# A minibinder interface on TsaE

TsaE is a bacterial protein that helps make the tRNA modification threonylcarbamoyladenosine. Its site combined an exposed strand edge with a helical patch bearing both hydrophobic and acidic side chains.

Target sequence: MLKIITKSEEATQVFAKKYAETIGGGDVIGLIGDLGAGKTVFTRGLAEAFGIKRSVNSPTFTLMKVYKIPKKESSIKHLVHIDAYRLKNARELSSIGAEEYFGRVDTVTIIEWADKIKKILPKKTRFIKLKHDKDNKRIIYY

Starting binder, 66 residues: RPDVIFALEVERGEFNPKDDRKLRRLFREIIRRADDEDDDGTAVTVQLIRDPGKNLLRIFVYVDDD

This is the structural model for those sequences.
């Protein structure tokens, strides 16, 4: 895995925007890291790269958000944001049909707490590990 | 205020595997209909709320314009 250190939330978002240049339709990105490691900040940067202007957050109890990507921004039609923090297991996500979006050529999926549902993820899922370092630094393994 | 498209209470706090096919089909249809809107930037939100005191699980699906 490659490694980068970011020194602020803004730097994490800038890195996420650059990372998004490597993402194509059907890609699934799994974020792994403890609370406060920057997963939602990274997700926000990816969403901005696809032209999603609204605030991206992960409020309590939100499992999934499906965003429509503006046609002018990409041939990819949807960004699916999943936060697995409150899931008991991968089965619960399968029950609502979320895995049907995995691998759709018109969809990109980003999953916070992806380690909790690893069993249902495609083999080609791209994992990103985020760790809190000291102060405002984050270590991102990609 | 968000427009709620679907709400379900699941007794015993767990999804029944026998209902998986129907539930997946229902959510697919709801998300597909919301995707047919002309307004770019629309989000379909799925919330999963547990009430351990009542052994109850609630699912809400709604269209969130902002």
């Amino acid at each position: 895995m490659l490694k980068i250190i970011t020194k602020s939330e803004e730097a994490t978002q800038v890195f996420a925007k650059k990372y998004a240049e490597t993402i194509g339709g059907g890609d699934v990105i799994g974020l792994i890291g403890d609370l406060g490691a920057g997963k939602t900040v990274f997700t926000r940067g990816l969403a901005e790269a696809f032209g999603i202007k609204r605030s991206v957050n992960s409020p309590t109890f939100t499992l999934m958000k499906v965003y429509k990507i503006p046609k002018k921004e990409s041939s990819i039609k949807h960004l699916v944001h999943i936060d697995a923090y409150r899931l008991k297991n991968a089965r619960e996500l399968s029950s609502i049909g979320a895995e049907e979006y995995f691998g759709r050529v018109d969809t990109v999926t980003i999953i916070e707490w992806a380690d909790k549902i690893k069993k249902i993820l495609p083999k080609k899922t791209r994992f990103i590990k985020l760790k809190h370092d000291k102060d405002n630094k984050r270590i991102i393994y990609y | 205020r968000p427009d709620v498209i679907f709400a379900l209470e699941v007794e015993r706090g767990e999804f029944n595997p026998k209902d998986d096919r129907k539930l997946r089909r229902l959510f697919r249809e709801i998300i597909r209909r919301a995707d047919d809107e002309d307004d770019d930037g629309t989000a379909v939100t799925v919330q999963l709320i547990r009430d351990p005191g009542k052994n109850l699980l609630r699912i809400f699906v709604y269209v969130d314009d902002d």

Binder strand 2 paired with the target backbone along F61–V66, while binder helix 1 lay across target R91–Y101. All structures and binding changes here are a computational model's predictions, not observations.

## Strand 2 and the face of helix 1

The first variant, D40V+R50K, was less likely to bind than the start, by the model. Loop residue V40 touched target P70, as aspartate had. On strand 2, K50 kept arginine's bonds to target E92 and the R86 backbone but left K88. Binder R24 also lost its salt bridge to target E99, so the cause may have lain away from the edits.

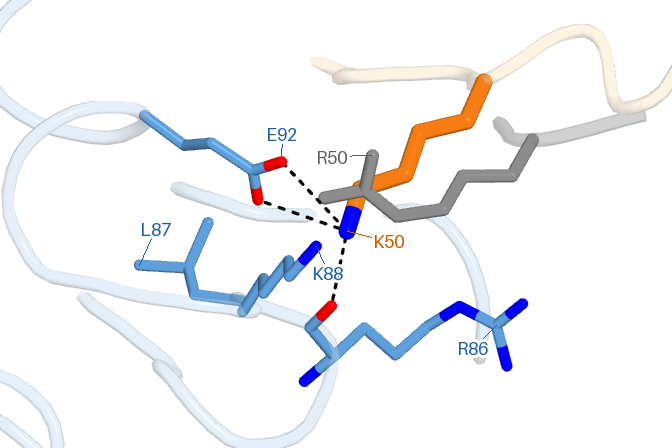
R50K near target R86, K88 and E92, with the old side chain gray, the new one orange and target residues blue. In every panel, a dashed line is a polar contact in that particular model; the discussion ignores those that don't recur across predictions.

R24Y+R28Y also lowered the modelled chance of binding. These helix 1 arginines had formed salt bridges with target E99 and E100, and neither tyrosine found a lasting partner. Removing positive charge opposite an acidic patch was the likely cost.

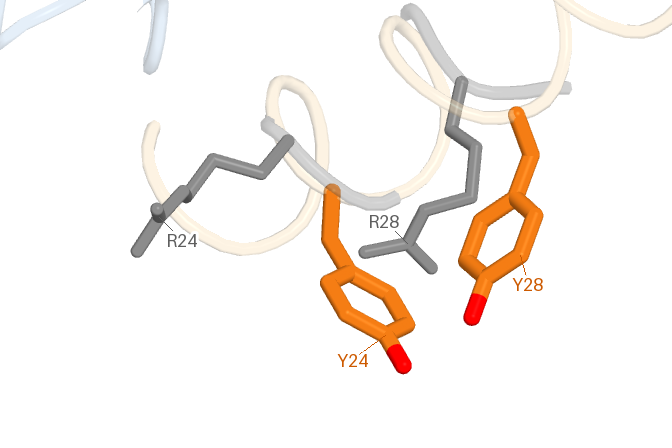
R24Y+R28Y, with the old binder overlaid on the new pose and no target residue near enough to draw.

With F27M+R50E, predicted binding hardly moved. Helix residue F27 had only grazed target I96, whereas flexible methionine nestled among M64, V80 and Y101. E50 gave up the salt bridge to target E92, which binder R12 took over. Gains and losses may have cancelled, and the start remained the running best.

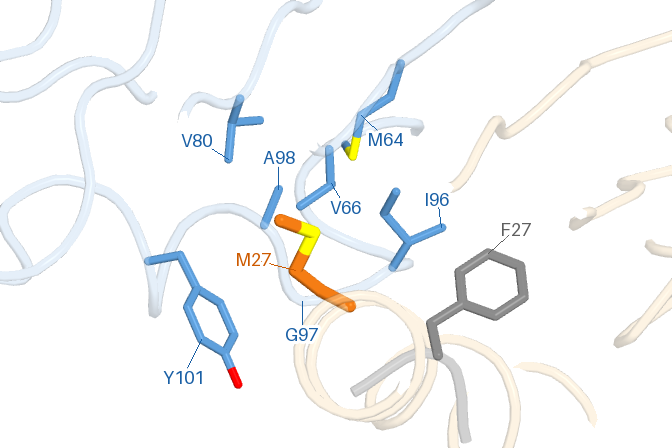
F27M among target M64, V80, I96 and Y101.

## The middle of helix 1 and the loops

F27L+G41D was far more likely to bind, by the model, and became the running best. L27 rested against target Y101, perhaps fitting this hydrophobic patch better than a rigid ring. In the loop, D41 kept glycine's backbone hydrogen bond to target R54 and added packing against it, while binder D40 gained a salt bridge to target K68. Neither edit could be credited alone.

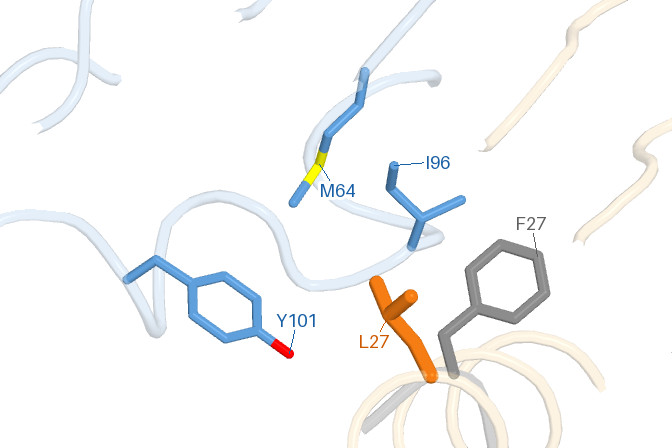
F27L beside target M64, I96 and Y101.

T42I+D66E left the computed likelihood of binding about level and was not kept. Loop residue 42, previously in only glancing contact, gained backbone pairing with target K68. At the binder's C-terminus, E66 lost aspartate's salt bridge to target R54, a possible offset.

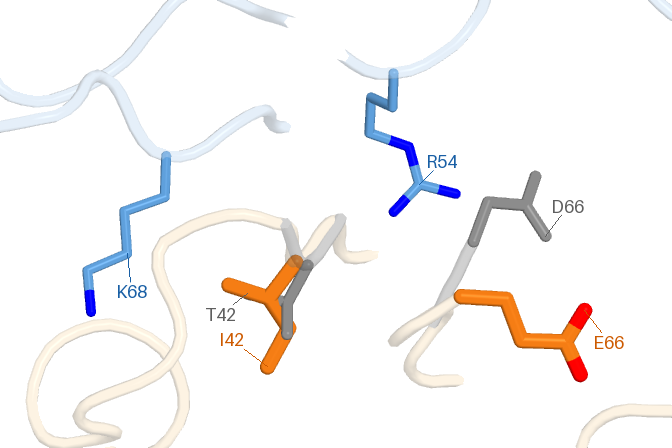
T42I+D66E near target R54 and K68.

## Helix 1 and the surrounding contacts

The model judged R24W+Q47M less likely to bind than the running best. Tryptophan retained packing on target I96 and G97, but its hydrogen bond went to the backbone of S95 instead of S94. Strand residue M47 lay against target F61, as glutamine had. Lost charge near the target's glutamates may again have mattered.

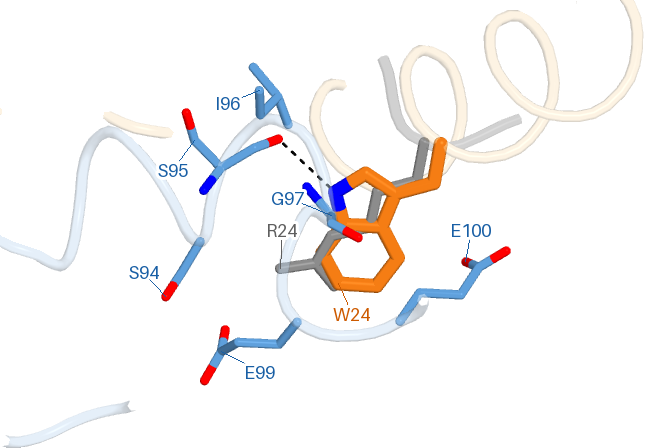
R24W beside target S94–G97, E99 and E100.

For F15L+R24Y, the predicted chance of binding fell. The smaller L15, in a loop, still touched target S95 but no longer E92. Y24 hydrogen-bonded to target E100 in place of arginine's contacts with S94 and I96. Binder R28 lost its bridge to E100 and L27 left target Y101, suggesting a less well seated helix.

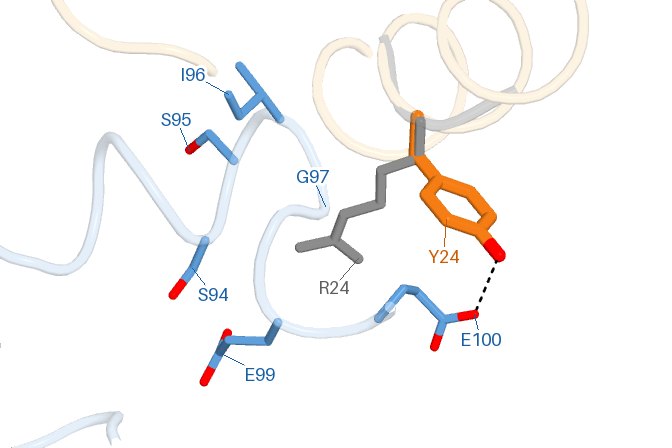
R24Y beside target S94–G97, E99 and E100.

L23F+I31E was far less likely to bind, and the model could not place it with confidence. In the running best, helix residue L23 touched target I96, and I31 sat against V66 and Y101. Burying a carboxylate there would probably be costly, though the bulkier F23 might also have contributed.

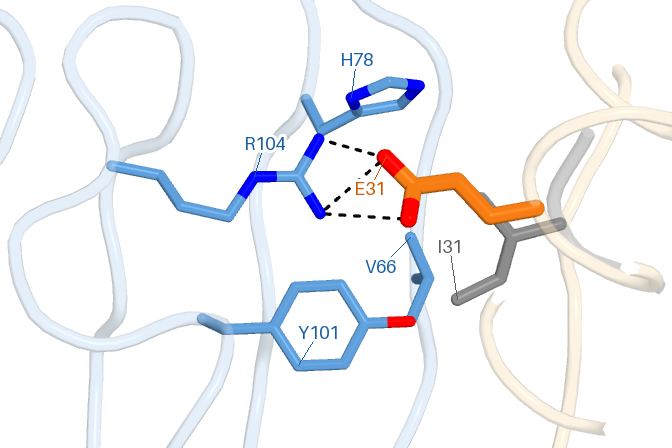
I31E near target V66, H78, Y101 and R104.

D20S+T45I made little difference to predicted binding and was set aside. On the helix, S20 lacked aspartate's salt bridge to target R91 but hydrogen-bonded to the S95 backbone. Strand residue I45 added target P59 to threonine's contact with K65. Binder R24 bridged to target E99 and E100, possibly compensating.

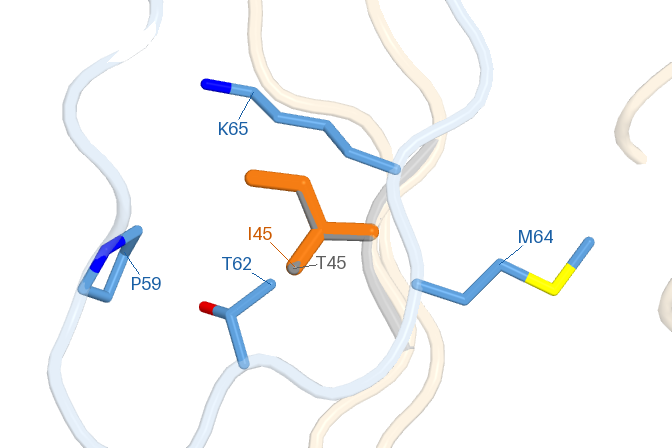
T45I near target P59, T62, M64 and K65.

D20Q+L23I was about as likely to bind as the running best, by the model, and did not replace it. Q20 kept the packing on target S95 but lost the hydrogen bond and the R91 bridge. I23 preserved leucine's contact with target I96, as might be expected of a similarly sized aliphatic residue.

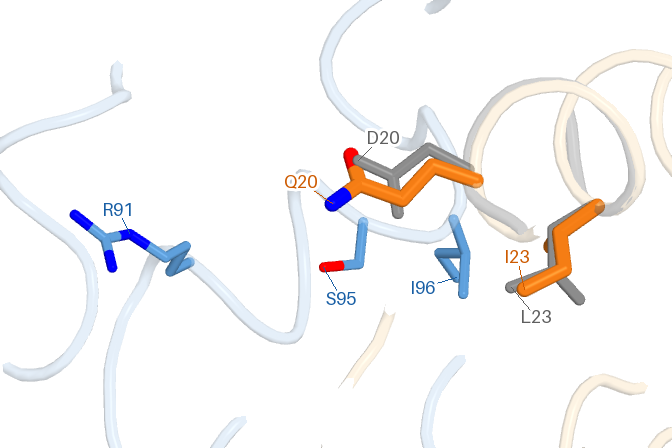
D20Q+L23I beside target R91, S95 and I96.

With L23E+R24K, the modelled likelihood of binding dropped sharply. E23 put a charge against target I96, where leucine had been. K24 stayed positive but only packed on target E100, losing arginine's hold on S94, I96 and G97. Binder D20 also lost its polar bonds, so this end of the helix had probably shifted.

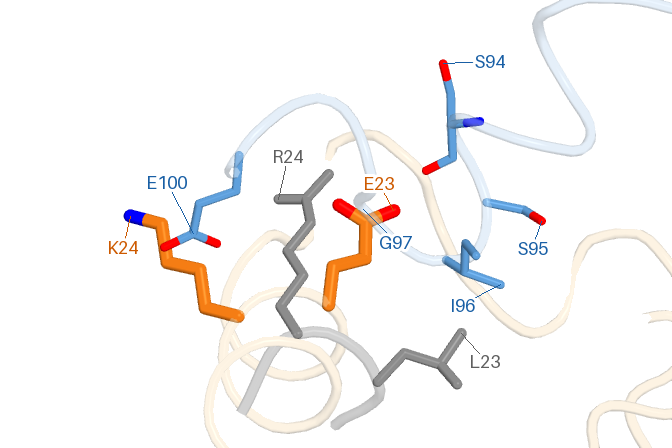
L23E+R24K near target S94–G97 and E100, with the old binder overlaid on the new pose.

L23K+R24Y likewise came out far less likely to bind in the model. K23 made no persistent contact, Y24 only brushed target S95, and binder D20 let go of target R91 and S95. Either charge at position 23 thus accompanied a large loss, though each came with a replacement of R24.

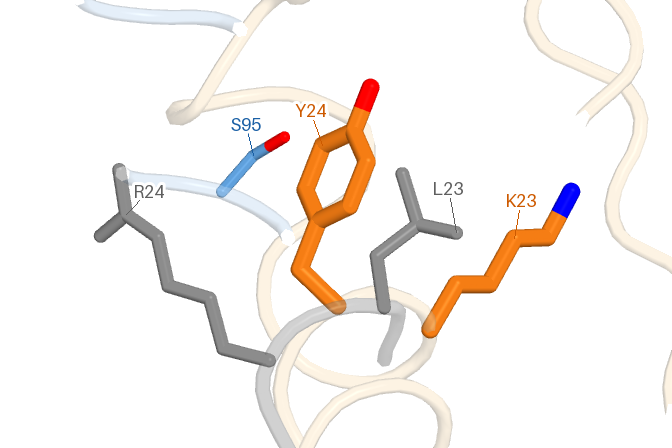
L23K+R24Y near target S95, with the old binder overlaid on the new pose.

## The strands, the loop and position 20

D39H+V44M cut the predicted chance of binding steeply. Loop residue 39 only skimmed target K68 before and after. On strand 2, M44 kept valine's backbone pairing with target V66 and added side-chain packing. However, binder L27 left target Y101 and binder D40 lost its bridge to K68. Crowding by methionine was possible, but the contacts did not explain so large a fall.

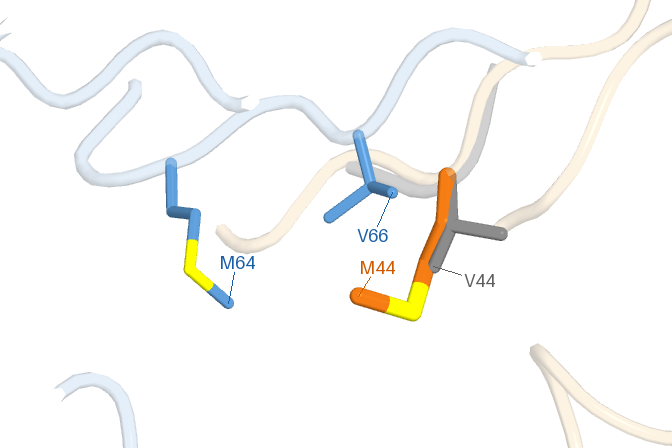
V44M beside target M64 and V66.

The model rated D20S+D64E about equally likely to bind, leaving the running best in place. S20 again gave up the bridge to target R91 while holding S95. On strand 3, E64 lost a backbone hydrogen bond to target R54 but kept the salt bridges to R54 and K65, suggesting that either acid could serve.

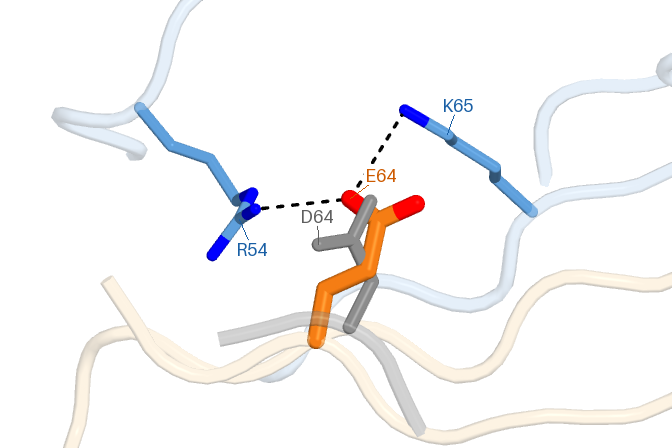
D64E beside target R54 and K65.

T42A+Q47E was more likely to bind, by the model, and became the running best. A42 remained at the fringe of target R54 and K68, and E47 lay on target F61 as glutamine had. Binder A34 and D39 gained backbone hydrogen bonds to target K68, while D35 and D40 lost their bonds to it. The loop may have settled more favorably, but the contacts offered no clear explanation.

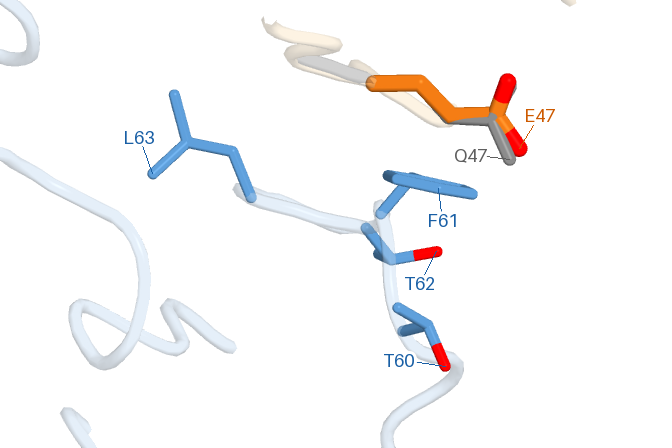
Q47E beside target T60–L63.

Against this new running best, D20S+E37L was predicted to be less likely to bind. S20 traded the bridge to target R91 for a bond to the S95 backbone, and loop residue L37 kept glutamate's backbone bond to target K68. Because earlier D20S variants had been roughly neutral, L37 or the changed background may have been responsible.

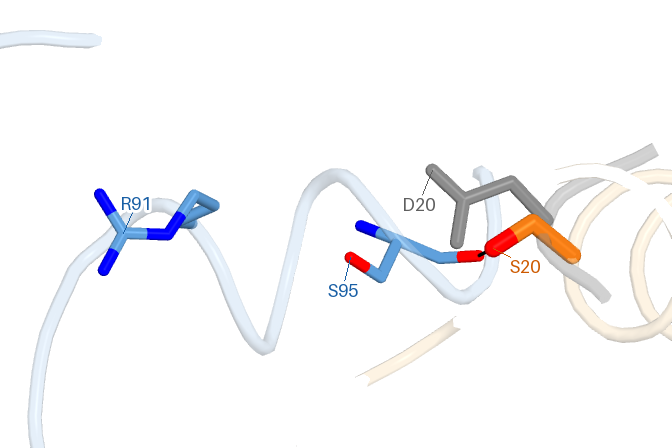
D20S near target R91 and S95.

## The assembled interface

The best design overall carried F27L+G41D+T42A+Q47E. By the model, it was far more likely to bind than the start, and its interface was predicted with confidence.

Final binder: RPDVIFALEVERGEFNPKDDRKLRRLLREIIRRADDEDDDDAAVTVELIRDPGKNLLRIFVYVDDD

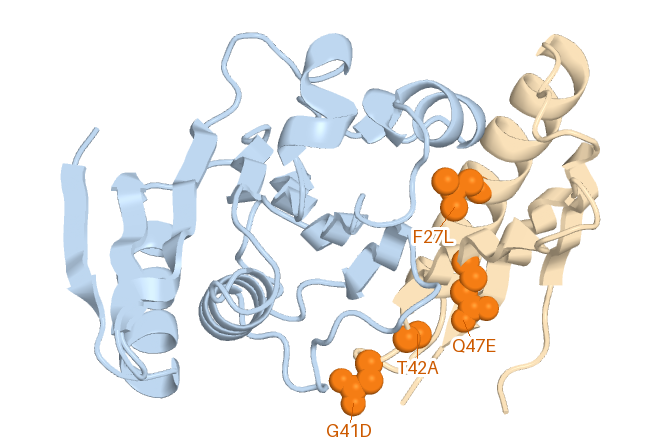
The final complex, with the target pale blue, the binder pale orange and side chains that differ from the start as orange spheres.

The predictions favored a binder strand pairing through V44, V46 and L48 with target F61–V66, beside a helix with an aliphatic face: leucine or isoleucine at 23 against target I96, L27 against M64 and Y101, and I31 against V66 and Y101. Arginines at binder 24 and 28 suited target E99 and E100, while binder F15 and R50 met target E92. Acidic residues at binder 41 and 64 suited the basic region around target R54 and K65, and the best design also had A42 and E47. Binder D20 paired with target R91 but was sometimes replaceable.

The predictions argued against charge at binder 23 or 31, any tested replacement of R24, and D39H+V44M. Since edits came in pairs, these preferences for single positions remained inferences.